Scientist: The target is an HMA domain-containing protein from Oryza, with this sequence: MKQKIVIKACMPCDGCRSKALGVAAKADGVISMAITGDDKDRLEVVGVGVDVTCLVICLRKKVRYAEN

The starting nanobody is: QVQLQESGGGLVQAGGSLTLSCAVSGLISSIDAVGWFRQAPGKEREFVAAIVLSDGAAYYTDSVKGRFTISRDNAKNTVFLQMNSLKPEDTAVYYCAAERKGDIGVYNLPASYNYWGQGTQVTVSS

Computed backbone of the complex, before any changes:
Amino acid sequence: MKQKIVIKACMPCDGCRSKALGVAAKADGVISMAITGDDKDRLEVVGVGVDVTCLVICLRKKVRYAEN
Amino acid sequence: QVQLQESGGGLVQAGGSLTLSCAVSGLISSIDAVGWFRQAPGKEREFVAAIVLSDGAAYYTDSVKGRFTISRDNAKNTVFLQMNSLKPEDTAVYYCAAERKGDIGVYNLPASYNYWGQGTQVTVSS
Repeated sequence: MKQKIVIKACMPCDGCRSKALGVAAKADGVISMAITGDDKDRLEVVGVGVDVTCLVICLRKKVRYAEN
Repeated sequence: QVQLQESGGGLVQAGGSLTLSCAVSGLISSIDAVGWFRQAPGKEREFVAAIVLSDGAAYYTDSVKGRFTISRDNAKNTVFLQMNSLKPEDTAVYYCAAERKGDIGVYNLPASYNYWGQGTQVTVSS
């Protein structure tokens, strides 16, 4: 079943957003993704059978590290 | 330490409208988003709509898009779900839920929400 996942993450720069898109693109089951929101702090992911817990863990590592 | 109380449920004919209210009390400053979820008999709780409190961004499940509107009254700490063009398939117990602020949030998954109301029944007759 196709699911849409709306994730809020701190992505203050183009590099951070690019890394977040890269994490989502590598996740099993992801069909599409986009950065949305007025502050560009939302990642919308569409997929089938996406392991959301794993996705969130991977995003935390990449996004938090990039901010520092 | 946030409490949620739903109201506005009831019986309505197909094509009709209802407005659900969710009164939010307690430490509201700790809350990132308020969402509506629904559960029909024999089914799992599913996402309906969510509003992000900081910027008013709203998200909807596809089956309600264009028919339902989520909104907030900041002065009353109340979140509303305006339901138009109701269908029998919308029949369910509707739950209001709140998600705490954090580094990462997921707005359309029940597991990401920390506080839940007790639910209000919406029944749409054909």

Colleague: Every structure and outcome here is a model's prediction, plausible but never checked by measurement.

Scientist: Numbering sequentially along each chain, the first step is L109Y, in the binder's CDR3 loop. What happens?

Colleague: Predicted affinity rises, and this becomes the current lead. The starting design has no reliable placement on the target, whereas Tyr109 rests against target Val52 and hydrogen-bonds to target Thr53. Tyrosine probably suits this helical patch because it offers both a nonpolar ring and a hydroxyl.

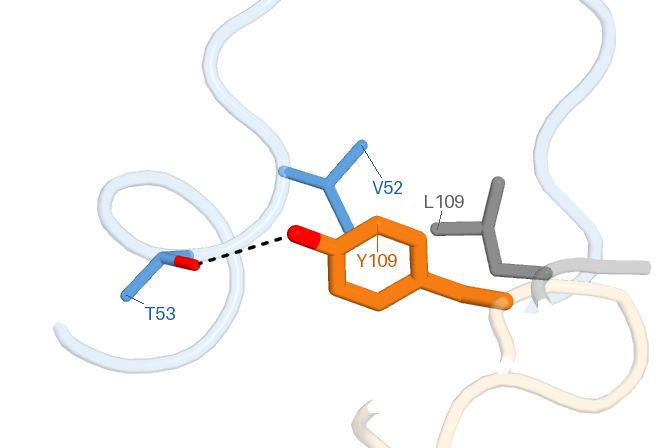
L109Y beside target Val52 and Thr53, with the old side chain gray, the new one orange and target residues blue. Each close-up shows one of several predicted models, with close polar atoms joined by dashes; the discussion ignores those that don't recur across predictions.

Scientist: What about S54L+I104M+G105V+V106T, across CDR2 and CDR3?

Colleague: The set is predicted to weaken binding. In the lead, binder Ile104 nestles against target Ile7, Val56, Leu59 and Arg60, and Gly105 pairs its backbone with target Lys8; binder Ser54 and Val106 make only glancing contact. The variant has no dependable pose, and no single mutation can be blamed.

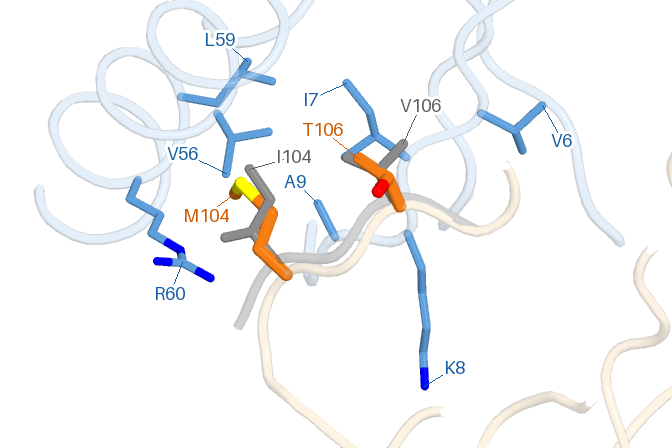
I104M+V106T with target Val6, Ile7, Lys8, Ala9, Val56, Leu59 and Arg60.

Scientist: And Y109K, in CDR3?

Colleague: Predicted affinity falls, so tyrosine stays. Without the side chain that meets target Val52 and Thr53, the binder's placement becomes uncertain. A flexible, charged lysine seems a poor substitute for a ring lying on valine.

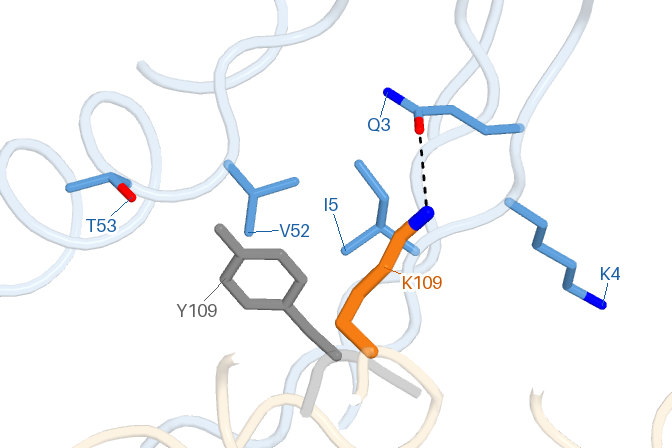
Y109K with target Gln3, Lys4, Ile5, Val52 and Thr53.

Scientist: How does A57G+I104V+G105T+N108I, in CDR2 and CDR3, fare?

Colleague: Predicted affinity falls sharply, and no convincing complex emerges. In the lead, binder Asn108 hydrogen-bonds to the backbone of target Lys4 and Val6, which an isoleucine side chain cannot do. The set also shortens Ile104, puts a branched residue where Gly105 pairs with target Lys8, and trims Ala57 near target Arg42. Any of these could contribute.

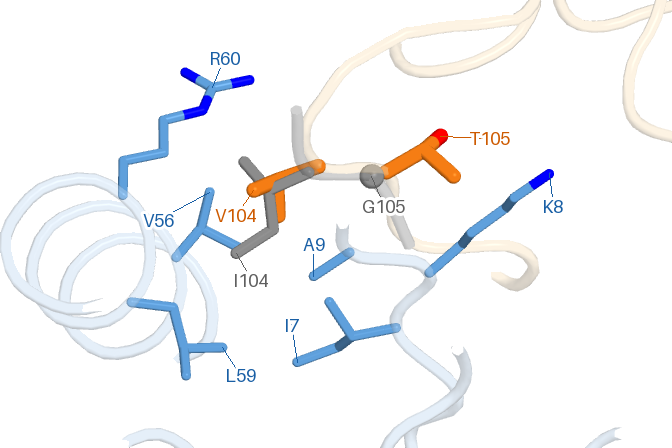
I104V+G105T among target Ile7, Lys8, Ala9, Val56, Leu59 and Arg60.

Scientist: What does G105L do on its own in CDR3?

Colleague: It is predicted to strengthen binding and is carried forward. Leu105 keeps glycine's backbone hydrogen bond to target Lys8 and adds packing against that residue, plausibly along its hydrocarbon stem. Binder Asp32 gains a salt bridge to the same lysine, Val106 settles against target Val52, and Ile104 trades target Ile7 for Ala9. Binder Asp55 also escapes the like charge of target Asp38.

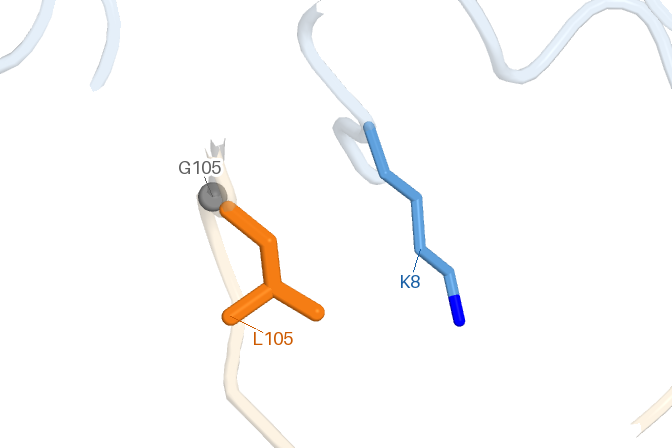
G105L next to target Lys8.

Scientist: Staying in CDR3, what about G102S?

Colleague: Predicted affinity is essentially unchanged, and the lead keeps glycine. Gly102 has no consistent partner, while serine just grazes target Arg60. Binder Ile104 gains a backbone hydrogen bond to that arginine, without evident benefit.

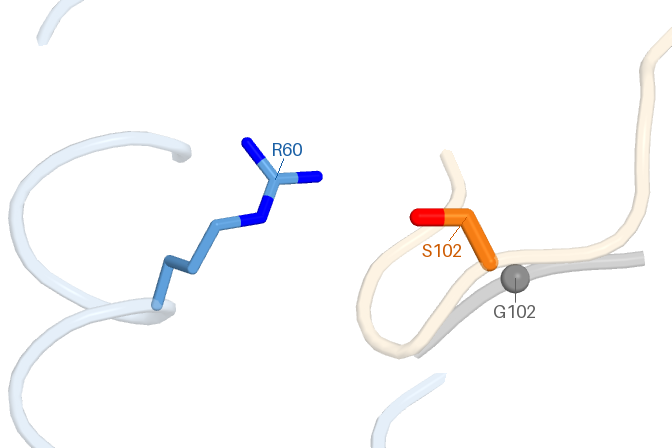
G102S near target Arg60.

Scientist: What follows from D55S, in CDR2?

Colleague: A steep fall in predicted affinity. Binder Asp55 forms a salt bridge with target Arg42, and with neutral serine the binder cannot be placed reliably. That suggests the negative charge helps anchor CDR2 in this lead.

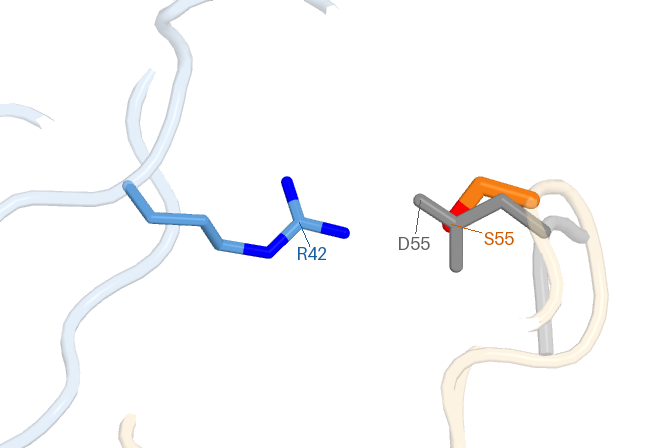
D55S beside target Arg42.

Scientist: And Y59L, in the same loop?

Colleague: This mutation is predicted to weaken binding. Leucine still lies against target Val6 but cannot supply tyrosine's hydrogen bond to target Arg42. Binder Asp103 also loses its salt bridge to target Arg64, and Tyr107 its packing with target Val6, so the cost may be spread across the interface.

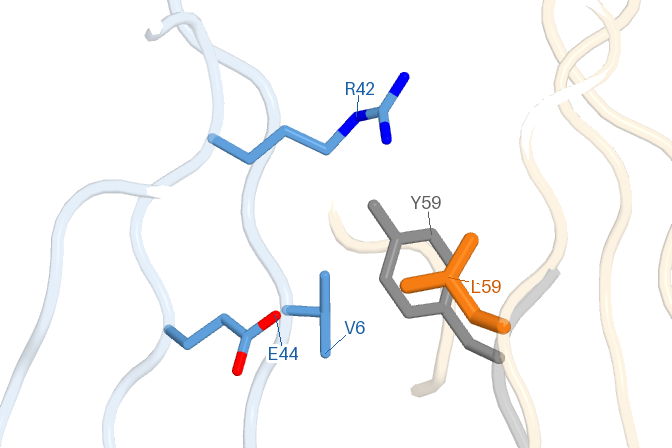
Y59L with target Val6, Arg42 and Glu44.

Scientist: What about Y59R instead?

Colleague: Predicted affinity falls a long way below the lead's. Tyrosine's contacts with target Val6 and Arg42 give way to an unresolved pose. Putting a positive charge beside that arginine is a plausible cause.

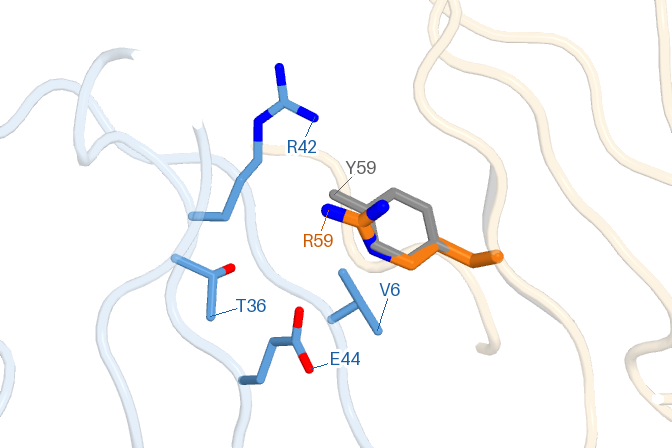
Y59R laid onto the earlier design's pose, with target Val6, Thr36, Arg42 and Glu44.

Scientist: Back in CDR3, how does L105Q compare?

Colleague: It is predicted to weaken binding, so leucine stays. Glutamine preserves both the backbone bond and the packing with target Lys8. Binder Val106 even gains contact with target Ile7, and Tyr109 a hydrogen bond to target Thr53. The contacts don't explain this loss.

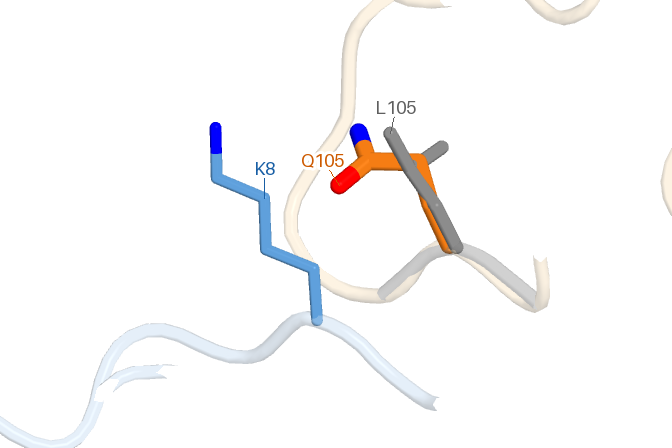
L105Q alongside target Lys8.

Scientist: What happens with Y107F, further along CDR3?

Colleague: Predicted affinity falls. Phenylalanine retains the backbone hydrogen bond to target Val6 and still leans on target Lys8 and Arg42, but its packing with Val6 disappears, while binder Val106 picks up target Ile7. Only a hydroxyl is removed, so perhaps that group helps seat the ring beside these charged residues.

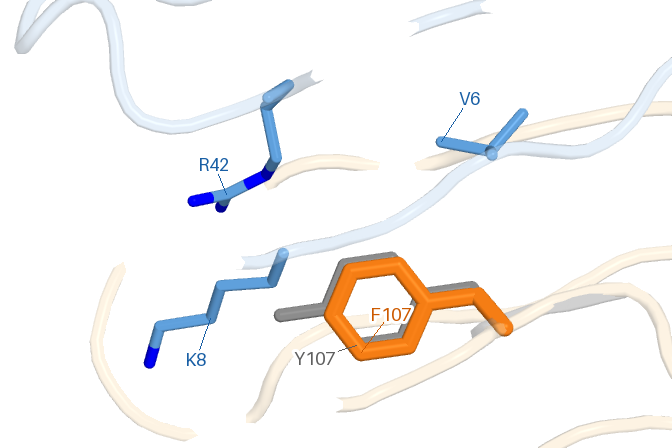
Y107F with target Val6, Lys8 and Arg42.

Scientist: And D103P, also in CDR3?

Colleague: That is predicted to weaken binding. Binder Asp103 makes a salt bridge with target Arg64, whereas proline merely brushes target Lys8, Ala9 and Cys10. The missing charge may be responsible, or proline's constraint on the loop's backbone.

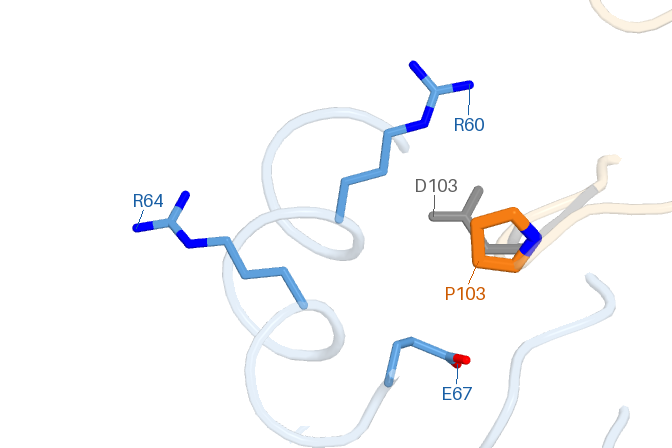
D103P with target Arg60, Arg64 and Glu67.

Scientist: What does A57F do in CDR2?

Colleague: Predicted affinity holds about level, and alanine is retained. Ala57 only skims target Arg42, and the much larger ring only skims target Asp38 and Arg42. This charged patch apparently offers it little to settle into.

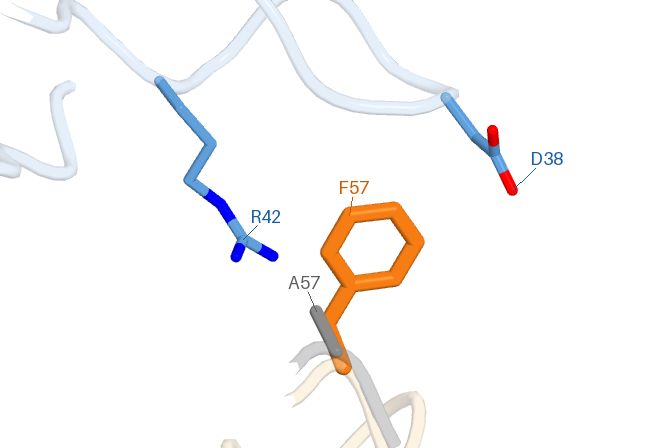
A57F near target Asp38 and Arg42.

Scientist: How about A57P+Y59F+V106A+Y107F, spanning CDR2 and CDR3?

Colleague: Together they are predicted to weaken binding greatly, leaving no trustworthy pose. Binder Tyr59 and Tyr107, both beside target Val6 and Arg42, lose their hydroxyls. Val106 shrinks where it meets target Val52, and proline restricts CDR2. Y107F is unfavorable alone, but the others' shares cannot be separated.

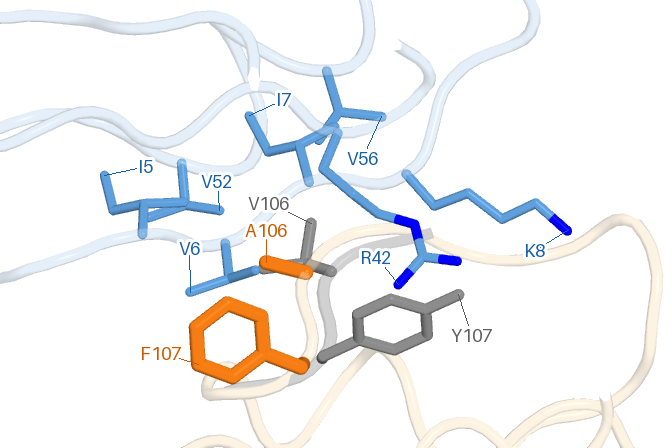
V106A+Y107F laid onto the earlier design's pose, with target residues including Val6, Lys8, Arg42 and Val52.

Scientist: What comes of A33L, in CDR1?

Colleague: Predicted affinity rises, making this the current lead. Neither residue touches the target consistently, so the effect is probably indirect, perhaps through loop positioning. Binder Val52 now presses against target Lys8. Binder Asp55 switches its salt bridge from target Arg42 to Lys8 and approaches the like-charged target Asp41. Meanwhile, binder Asp32 loses its bridge to Lys8, and Tyr59 its hydrogen bond to Arg42. These exchanges don't clearly account for the gain.

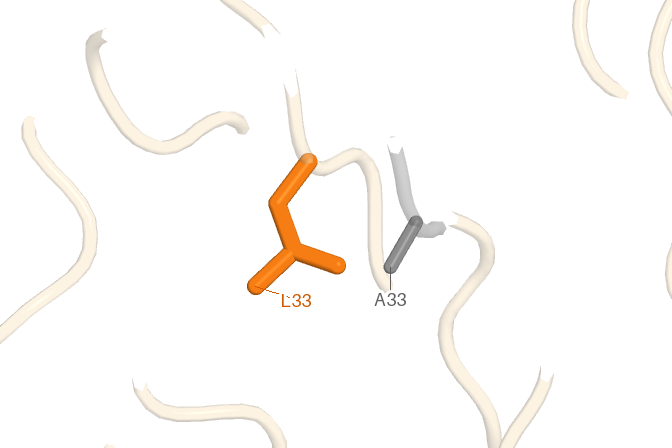
A33L, with no target residue close enough to be drawn.

Scientist: And V52S+A58T+Y59L+A111E, in CDR2 and CDR3?

Colleague: This step is predicted to strengthen binding, and all its mutations are kept. Binder Ser52 touches target Lys8 more lightly than valine does, and Thr58 preserves alanine's backbone hydrogen bond to target Arg42. Binder Leu59 stays against target Val6 but gives up tyrosine's hydrogen bond to target Lys4 and its packing with Arg42. Position 111 has no steady contact either way.

Elsewhere, binder Asp32 takes the Lys8 salt bridge back from Asp55, which now also lies near target Asp39. Binder Asp103 gains backbone pairing with target Cys10, and Tyr107 loses packing with target Ile7. No single mutation can take the credit. Y59L, unfavorable alone in an earlier lead, may be tolerated here or simply outweighed.

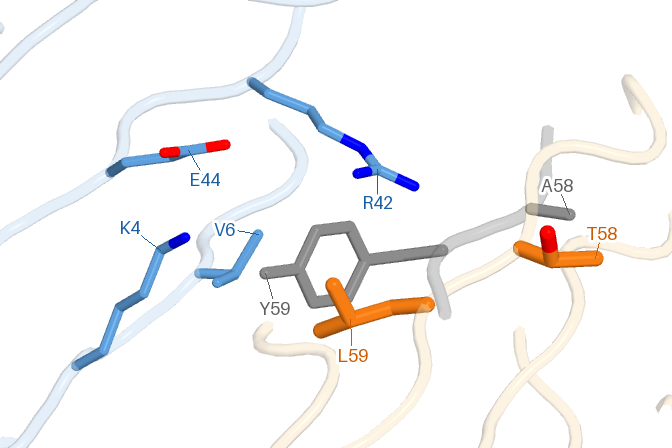
Y59L+A58T with target Lys4, Val6, Arg42 and Glu44.

Scientist: Which design is best overall?

Colleague: That last one, carrying A33L+V52S+A58T+Y59L+G105L+L109Y+A111E. Its predicted affinity is far above the starting design's, and its interface is modelled with confidence. Its sequence is: QVQLQESGGGLVQAGGSLTLSCAVSGLISSIDLVGWFRQAPGKEREFVAAISLSDGATLYTDSVKGRFTISRDNAKNTVFLQMNSLKPEDTAVYYCAAERKGDILVYNYPESYNYWGQGTQVTVSS

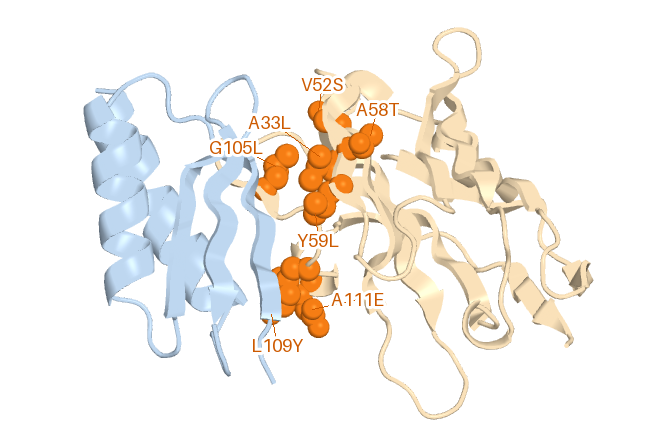
The whole final complex, with the target pale blue, the binder pale orange and side chains that differ from the start as orange spheres.

Scientist: So what does this target want from a binder?

Colleague: The predictions favor a CDR3 that runs along the target's strand. Binder positions 103, 105 and 107 pair backbones with target Cys10, Lys8 and Val6, and Asn108 bonds to the backbone of target Lys4 and Val6. The preferred side chains are aspartate at 103, leucine at 105 and tyrosine at 107. On the helical face, hydrophobic Ile104 sits against target Val56, Leu59, Arg60 and Val63, while Tyr109 offers ring and hydroxyl to target Val52 and Thr53.

Outside CDR3, they favor an acidic residue within reach of target Lys8, a backbone bond from position 58 to target Arg42, and nonpolar surface at 59 against target Val6. Leu33 seems to help indirectly. Binder Asp55 matters in an earlier lead, although it ends up near target Asp39 and Asp41.

They disfavor arginine at 59, lysine at 109, serine at 55, proline at 103, glutamine at 105 and phenylalanine at 107, as well as every combination tried that changes several residues from 104 to 108 at once.